# Substitutions in a minibinder against a Rhodococcus FAS1-like dehydratase domain

The starting design is a 66-residue minibinder that lays its first strand alongside a strand of its target, a FAS1-like dehydratase domain-containing protein from Rhodococcus.

Target sequence: MRSVIGTEFASSTSFPVAESDIRRWAMAVHYPEPPPARYWDTSDGHTLTAPPDFNPFAWMTTAGPDPQPGIYDPDKNFKKLGVEGAGLTRQVNGGIEVEYGVPIRAGDVVHSSSNISALTEREGKLGLMLFTTTETIWTNQDGDEVRRTKMTIIRY

Starting design: MKRLIRKVQFPVHDEDGDILYIIAWFYDDGEVEIKVYDSKTFELRPVDIDELDEETLEKLYRLAFN

Structure prediction before any mutation:
């Protein structure tokens, strides 16, 4: 399993970020309050900047009738990398870390790359526990880092 | 205007063994905003740093500063 650390298992590229996407996001996250007026500033070649939690992939789906069809397989990312999974069926959220880089602006194209960045095994009362950390890195069209997210899932 | 540079979220267990999530936002002016999310009640409430126990504070700083 440790041989897969750092190997990309998923990637995606957003559509160019539309101003209306940013405005709709701002309206939703501020509801029921009005969002800051700066989201409607059209002066002087001003480029609209998304709030930090804006997700350019929020409506991206694969082709098909259901974006999440079928049976959940927690070993899917290991199988994509050609290794056998651990076969552990229980899972809890072990934490999330987000590092923010340059902001997302209207017109940006965001590329996402995900890899397994850490694997840790521990013996617990309930047997083997597997700590898997996935790192997802977002870069813009200029190669600047936009966001880096580490998510740790504990399986047992 | 302060800029968000890091966010962390991690689970802790309360006295009854239920899971709570500590969420912290770190800004470039040194400000830290902390909230607790209770997954049973769906309540998100702000907390002061002195409300956290020592173990939780150590984990928070480790995640925030490596």
């Amino acid at each position: 399993m440790r041989s897969v650390i750092g190997t990309e298992f998923a990637s995606s590229t957003s559509f160019p970020v539309a101003e209306s996407d940013i405005r709709r996001w701002a309206m939703a996250v501020h509801y029921p309050e009005p969002p800051p007026a700066r989201y409607w500033d059209t002066s002087d070649g001003h480029t609209l900047t998304a709030p930090p939690d804006f997700n350019p992939f929020a409506w991206m789906t694969t082709a098909g009738p259901d974006p999440q069809p079928g049976i959940y397989d927690p070993d899917k990312n290991f199988k994509k990398l050609g290794v056998e999974g651990a076969g552990l069926t229980r899972q809890v959220n072990g934490g999330i870390e987000v590092e923010y880089g340059v902001p997302i602006r209207a017109g940006d194209v965001v590329h996402s790359s995900s890899n397994i960045s850490a694997l840790t095994e521990r013996e617990g009362k309930l047997g083997l526990m597997l700590f898997t950390t996935t790192e997802t890195i977002w870069t813009n069209q200029d190669g600047d880092e936009v966001r880096r997210t580490k998510m740790t899932i504990i399986r047992y | 205007m302060k800029r968000l540079i890091r966010k962390v979220q991690f689970p802790v267990h309360d006295e009854d063994g239920d899971i709570l999530y500590i969420i912290a936002w770190f800004y470039d002016d040194g400000e830290v905003e902390i909230k607790v999310y209770d997954s049973k009640t769906f309540e998100l409430r702000p907390v002061d740093i002195d409300e956290l126990d020592e173990e939780t504070l150590e984990k928070l700083y480790r995640l925030a500063f490596n």

Backbone hydrogen bonds join binder I5, K7 and Q9 to target Y100, V98 and I96, respectively. At one end of this pairing, binder L4 rests against target P52 and Y100, and binder K7 also lies against Y100. Farther along, binder V8 and the helix residue L63 meet target E97, while binder P11 touches target N93.

All structures here are computed models, so every effect on binding is a prediction rather than a measurement. Each trial alters the incumbent, the best design so far, and is compared with it. Substitutions always refer to the binder.

## Trial 1: K7Y/V8E/I49F/T56D

With K7Y/V8E/I49F/T56D, predicted binding is much weaker. In the incumbent, binder K7 contacts target V98 and Y100, and binder V8 sits against target E97, while positions 49 and 56 make no consistent contact. The variant cannot be placed reliably, so its contacts are unknown. A glutamate beside target E97 could be repelled, but the four substitutions cannot be judged separately. The starting design stays.

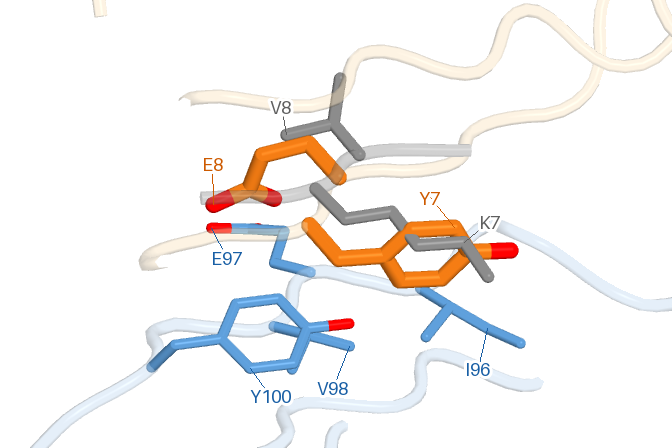
K7Y and V8E are overlaid on the earlier design's pose near target I96, E97, V98 and Y100, with old side chains gray, new ones orange and target residues blue. In every panel, a dashed line is a polar contact in that particular model; a bond that most other predictions lack is treated as absent in the text.

## Trial 2: T56A

T56A is computed to be favorable and is carried forward. This helix position has no stable contact with the target as either threonine or alanine, so contacts do not explain the gain. Alanine suits helices better than β-branched threonine does, and it may steady the binder's own fold.

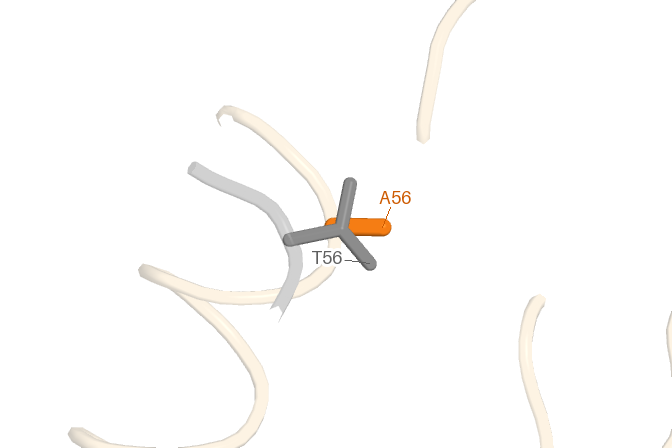
T56A is shown with no target residue near enough to draw.

## Trial 3: R3A/R6P/K7L

The modelled interface deteriorates sharply with R3A/R6P/K7L. In the incumbent, binder R3 only grazes the target, but binder R6 forms a salt bridge with target E99, and binder K7 forms one with target D53. The variant has no dependable pose. Its new side chains cannot make those charge pairs, and proline fits poorly within a strand, so either effect could contribute. All three are discarded.

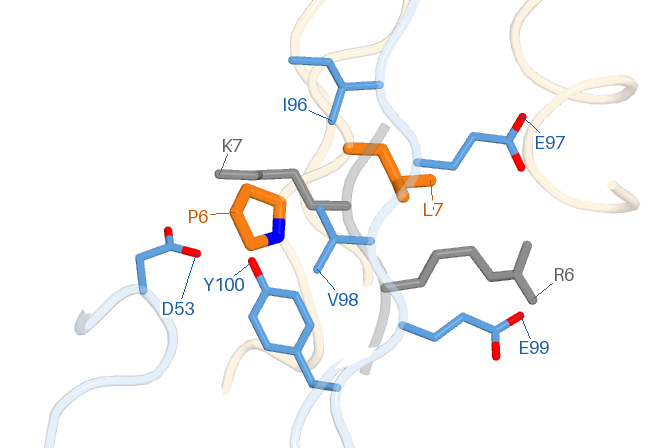
K7L and R6P are overlaid on the earlier pose beside target D53 and I96 through Y100.

## Trial 4: K7R/Q9E

Predicted binding is stronger with K7R/Q9E, which becomes the incumbent. Binder R7 keeps the lysine's salt bridge to target D53, its backbone bond to V98 and its packing against V98 and Y100. It also adds a hydrogen bond to target Y100, as suits a guanidinium group able to serve several partners.

Binder E9 retains the backbone bond to target I96 but loses the glutamine's packing there, and binder L63 eases away from target E97. The arginine is a plausible source of the gain, although this trial does not isolate it.

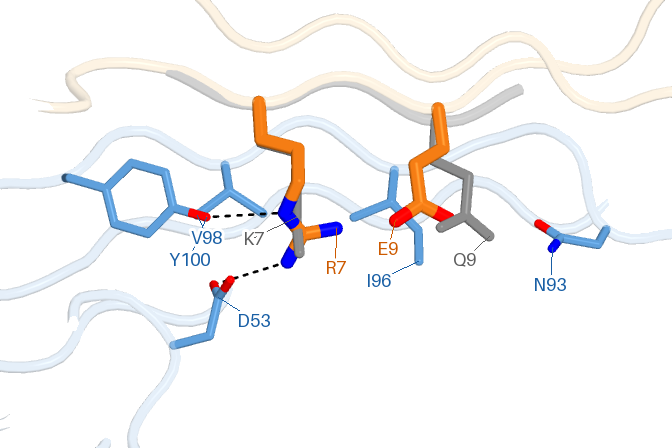
K7R and Q9E appear with target D53, N93, I96, V98 and Y100.

## Trial 5: V8I/Y21E/D48K/L63M

The modelled interface improves with V8I/Y21E/D48K/L63M, and all four are kept. Binder I8 lies against target E97 as valine did, and M63 now packs against that same glutamate, which leucine only brushed. Binder E21 gives up most of the tyrosine's contact with target N93, while position 48 stays out of the interface.

Elsewhere, binder R62 gains a salt bridge to target E97, binder R6 loses its bridge to target E99, and binder P11 loses its packing on target G94. Better packing and charge pairing around E97 may outweigh the losses, but no single substitution can take the credit.

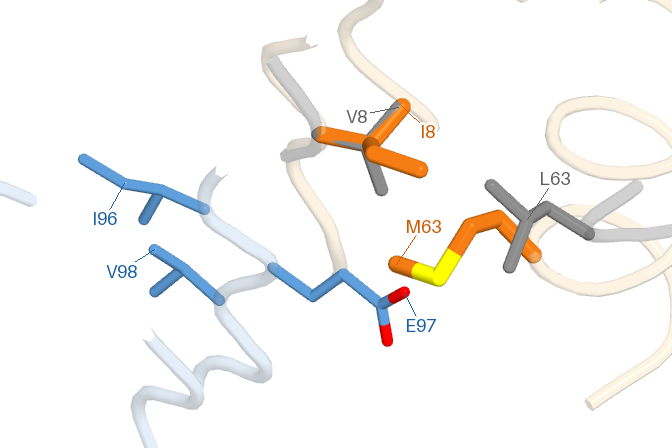
V8I and L63M are shown beside target I96, E97 and V98.

## Trial 6: L4I/I8E/E9M

L4I/I8E/E9M is computed to be strongly unfavorable and is dropped. In the incumbent, binder L4 meets target P52 and Y100, binder I8 meets target E97, and binder E9 pairs with the backbone of target I96. No trustworthy placement emerges for the variant. As in trial 1, position 8 becomes acidic, which fits repulsion from E97, though other substitutions again accompany it.

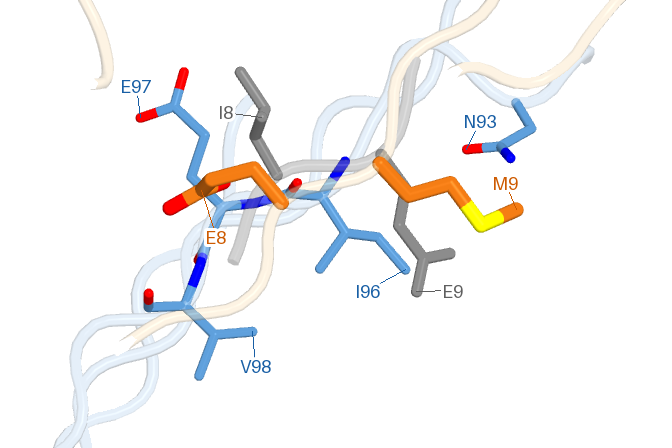
E9M and I8E are overlaid on the earlier pose near target N93, I96, E97 and V98.

## Trial 7: L4K

L4K makes predicted binding weaker, so leucine stays. Lysine still lies against target P52 and Y100, leaving the contact partners unchanged. The likely difference is in quality: a branched, nonpolar leucine may cover the proline and tyrosine rings better than a flexible chain with a charged tip.

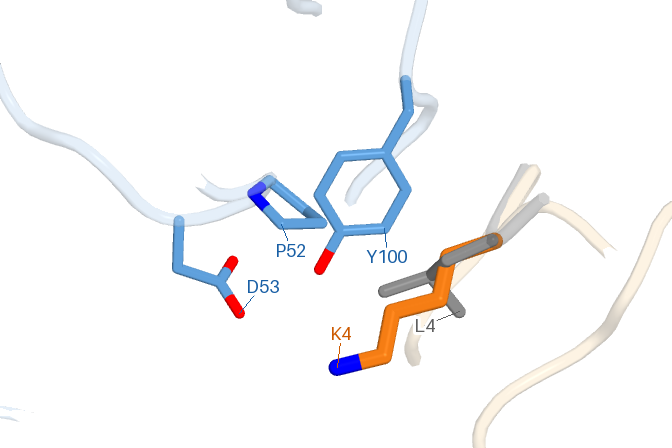
L4K is shown with target P52, D53 and Y100.

## Trial 8: L4M/E9L

With L4M/E9L, the modelled interface deteriorates, and the incumbent stands. Binder M4 keeps the contacts with target P52 and Y100, and binder L9 keeps the backbone bond to target I96. Binder R3 gains a hydrogen bond to the backbone of target G101, but binder R7 no longer packs against target Y100. Methionine may disturb how positions 4 and 7 share that ring, although E9L could also carry a cost.

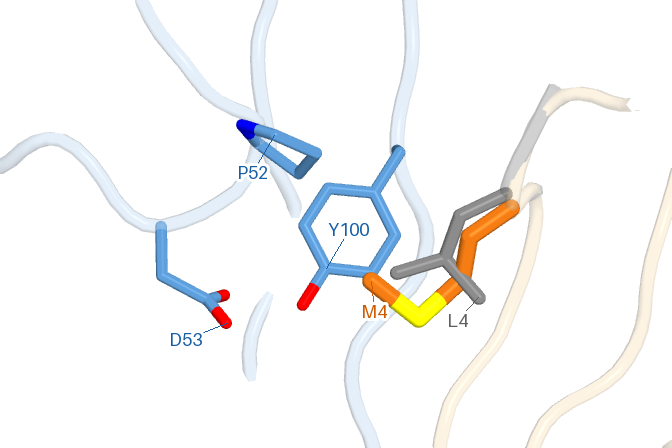
L4M appears beside target P52, D53 and Y100.

## Trial 9: I5Y/I8H

Predicted binding is far weaker with I5Y/I8H, and neither is kept. Binder Y5 preserves the backbone bond to target Y100, and binder H8 still touches target E97. The salt bridge from binder R62 to E97 disappears, while binder R6 regains its bridge to target E99. Both substitutions replace a strand-favoring, β-branched residue with a ring, which may alter the strand's fit or displace its neighbors. The contacts alone do not account for so large a loss.

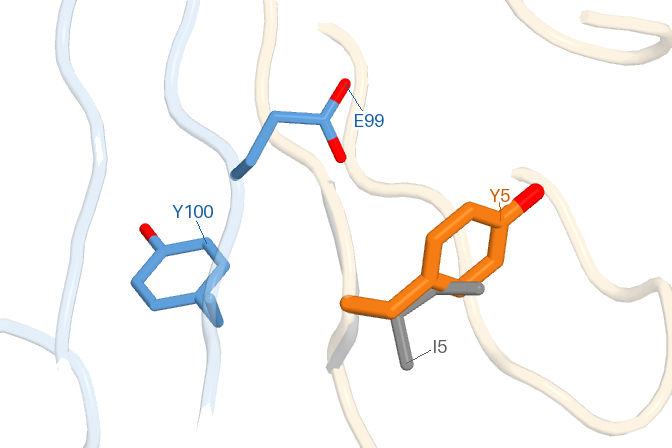
I5Y is shown near target E99 and Y100.

## Trial 10: R62M

R62M is computed to be unfavorable, so arginine remains. Binder R62 reaches from the helix to form a salt bridge with target E97, whereas methionine makes no lasting target contact. Binder R6 again picks up target E99, apparently without making up the difference. This single substitution suggests that a positive partner for target E97 is useful.

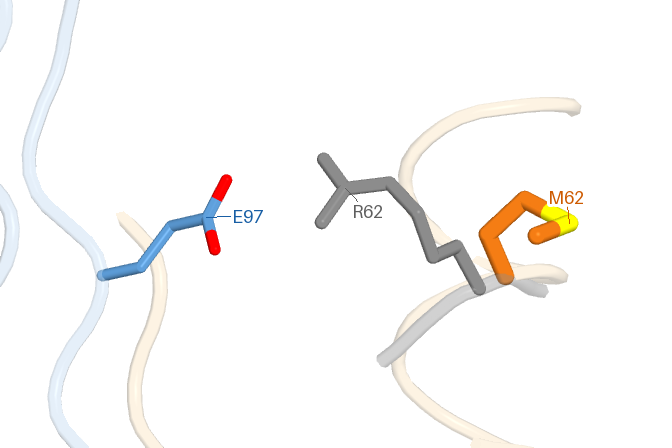
R62M is shown with target E97.

## Trial 11: R6Y/R7I/P11L/E21N

R6Y/R7I/P11L/E21N leaves predicted binding much weaker and is set aside. In the incumbent, binder R6 lies against target E99, and binder R7 engages target D53, V98 and Y100. Binder P11 and E21 only skim the region around target N93. The variant's position on the target is uncertain. Isoleucine cannot supply the salt bridge or side-chain hydrogen bonding of R7, a reasonable explanation that remains entangled with the other three changes.

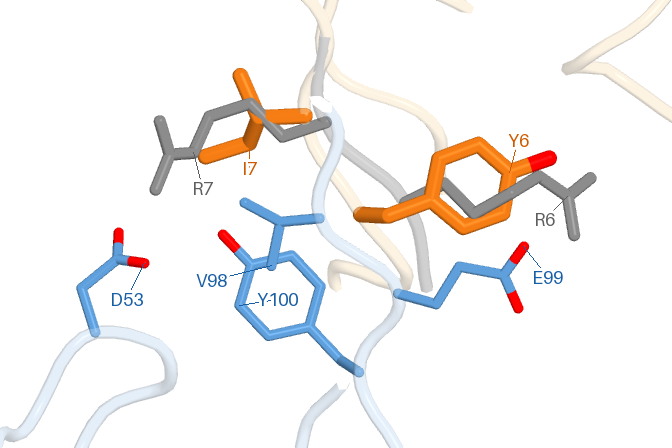
R7I and R6Y are overlaid on the earlier pose beside target D53, V98, E99 and Y100.

## Trial 12: M1S/R45E/D53S

The modelled interface improves with M1S/R45E/D53S, making this the incumbent. The D53 replaced here is the binder's own, distinct from the target D53 that pairs with R7. None of the three positions holds a steady target contact before or after.

The changes appear elsewhere. Binder R6 leaves target E99 and forms a salt bridge with target E97, as binder R62 loses its own. Binder P11 settles against target N93, and binder M63 against target G95. An indirect effect on fold or charge distribution is possible, but the contacts do not reveal the cause.

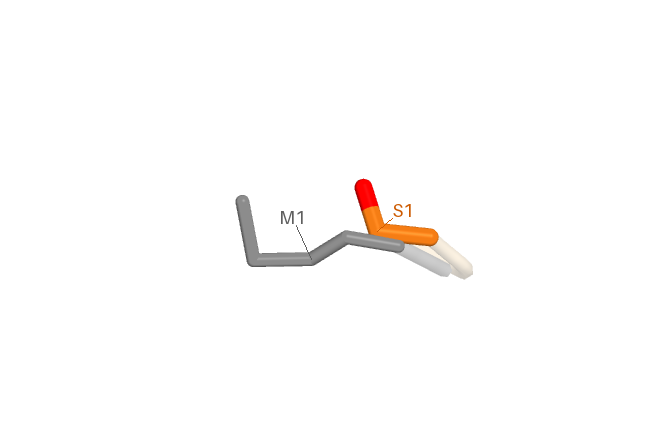
M1S is shown with no target residue close enough to include.

## Trial 13: H13E

Predicted binding is essentially unchanged by H13E, and the incumbent keeps histidine. Although position 13 belongs to the binder's pairing strand, neither side chain engages the target consistently, which may be why the added charge matters little.

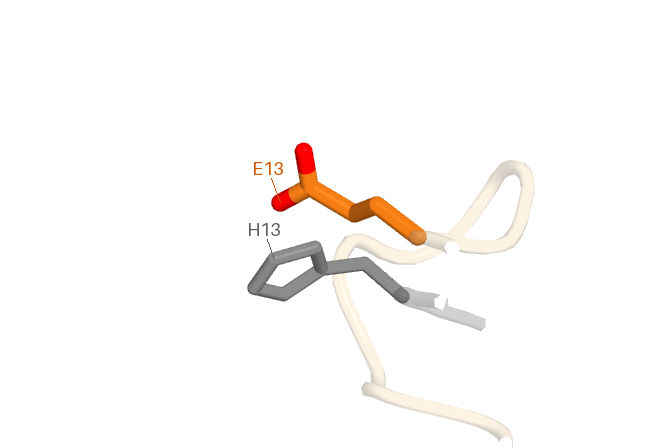
H13E appears with no target residue within drawing range.

## Trial 14: L4R/R7K/E9L

L4R/R7K/E9L is computed to be unfavorable and is not adopted. Binder R4 gains a salt bridge to target D53 and still meets Y100, but loses the leucine's contact with P52. Binder K7 retains the arginine's contacts except the hydrogen bond to target Y100. Binder L9 keeps the backbone bond to target I96, and binder R6 adds packing against target E97. The new salt bridge seems insufficient to repay what the three substitutions give up.

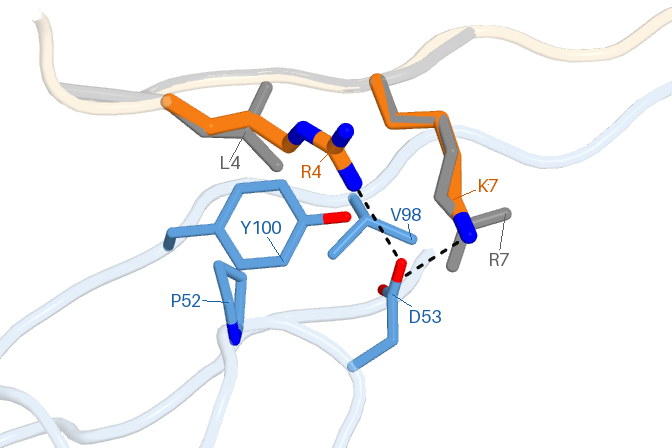
R7K and L4R are shown with target P52, D53, V98 and Y100.

## Trial 15: L4A/R7K

With L4A/R7K, predicted binding is weaker, and the incumbent holds. Binder A4 touches target Y100 but no longer reaches P52, and binder K7 again lacks the hydrogen bond to Y100. The same losses occur in trial 14, supporting the value of L4 and R7 together without showing how the cost divides between them.

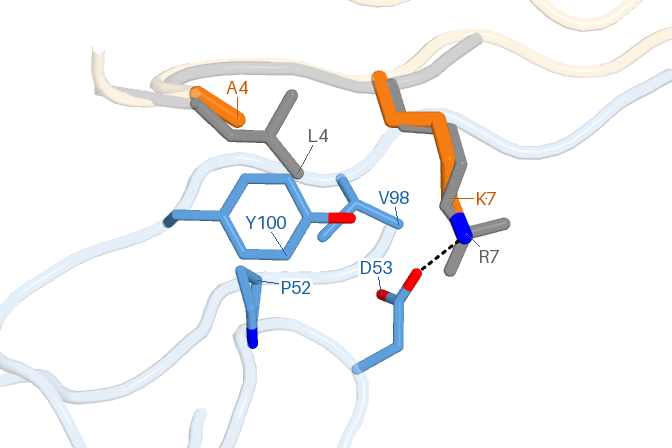
R7K and L4A appear beside target P52, D53, V98 and Y100.

## Trial 16: I8A

The modelled interface deteriorates with I8A, so isoleucine is retained. In this incumbent, binder I8 makes only glancing contact with target I96 and E97, and alanine does the same, so contacts leave the result unexplained. Isoleucine's greater preference for strands may help hold the binder's backbone in shape for pairing.

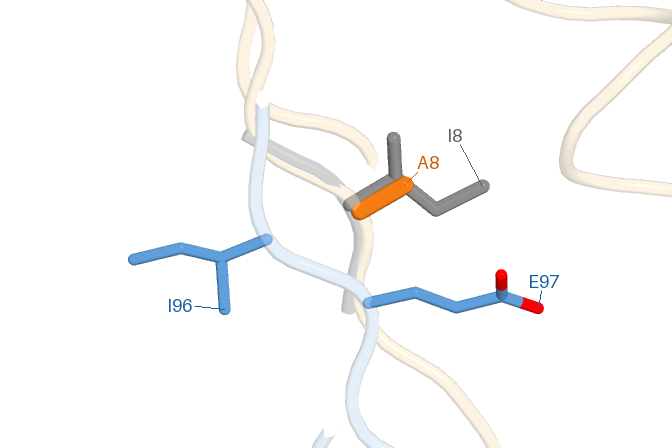
I8A is shown near target I96 and E97.

## The final design

The best design is the incumbent from trial 12, carrying M1S/K7R/V8I/Q9E/Y21E/R45E/D48K/D53S/T56A/L63M. Its predicted binding is much stronger than that of the starting design, and its interface is modelled with confidence.

Final design: SKRLIRRIEFPVHDEDGDILEIIAWFYDDGEVEIKVYDSKTFELEPVKIDELSEEALEKLYRMAFN

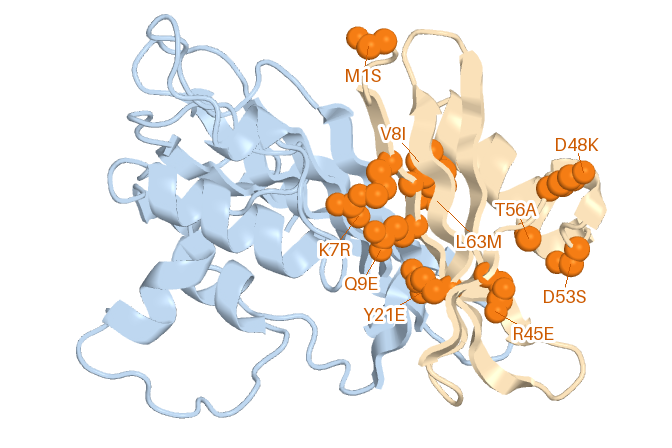
The whole final complex shows the target in pale blue and the binder in pale orange, with side chains that differ from the start as orange spheres.

## What this target wants from a binder

The predictions favor a binder strand whose positions 5, 7 and 9 pair through the backbone with target Y100, V98 and I96. At one end, they favor leucine at binder position 4, covering target P52 and Y100, and arginine at position 7, engaging target D53, V98 and Y100. Along the strand, they favor a β-branched, nonpolar residue at position 8. Binder I5 and E9 are reasonable to keep, though neither is tested alone.

Target E97 appears to prefer a positive partner, supplied by binder R62 earlier and by R6 in the final model. Binder P11 and M63 add nonpolar packing at target N93 and G95. Positions outside the interface can matter too, as alanine at binder position 56 shows.

The predictions argue against lysine at binder position 4, alanine at 8, and removing R62 while it pairs with target E97. On less direct evidence, from combined substitutions, they also disfavor the other replacements tried for L4, proline at 6, uncharged residues at 7, and glutamate or histidine at 8.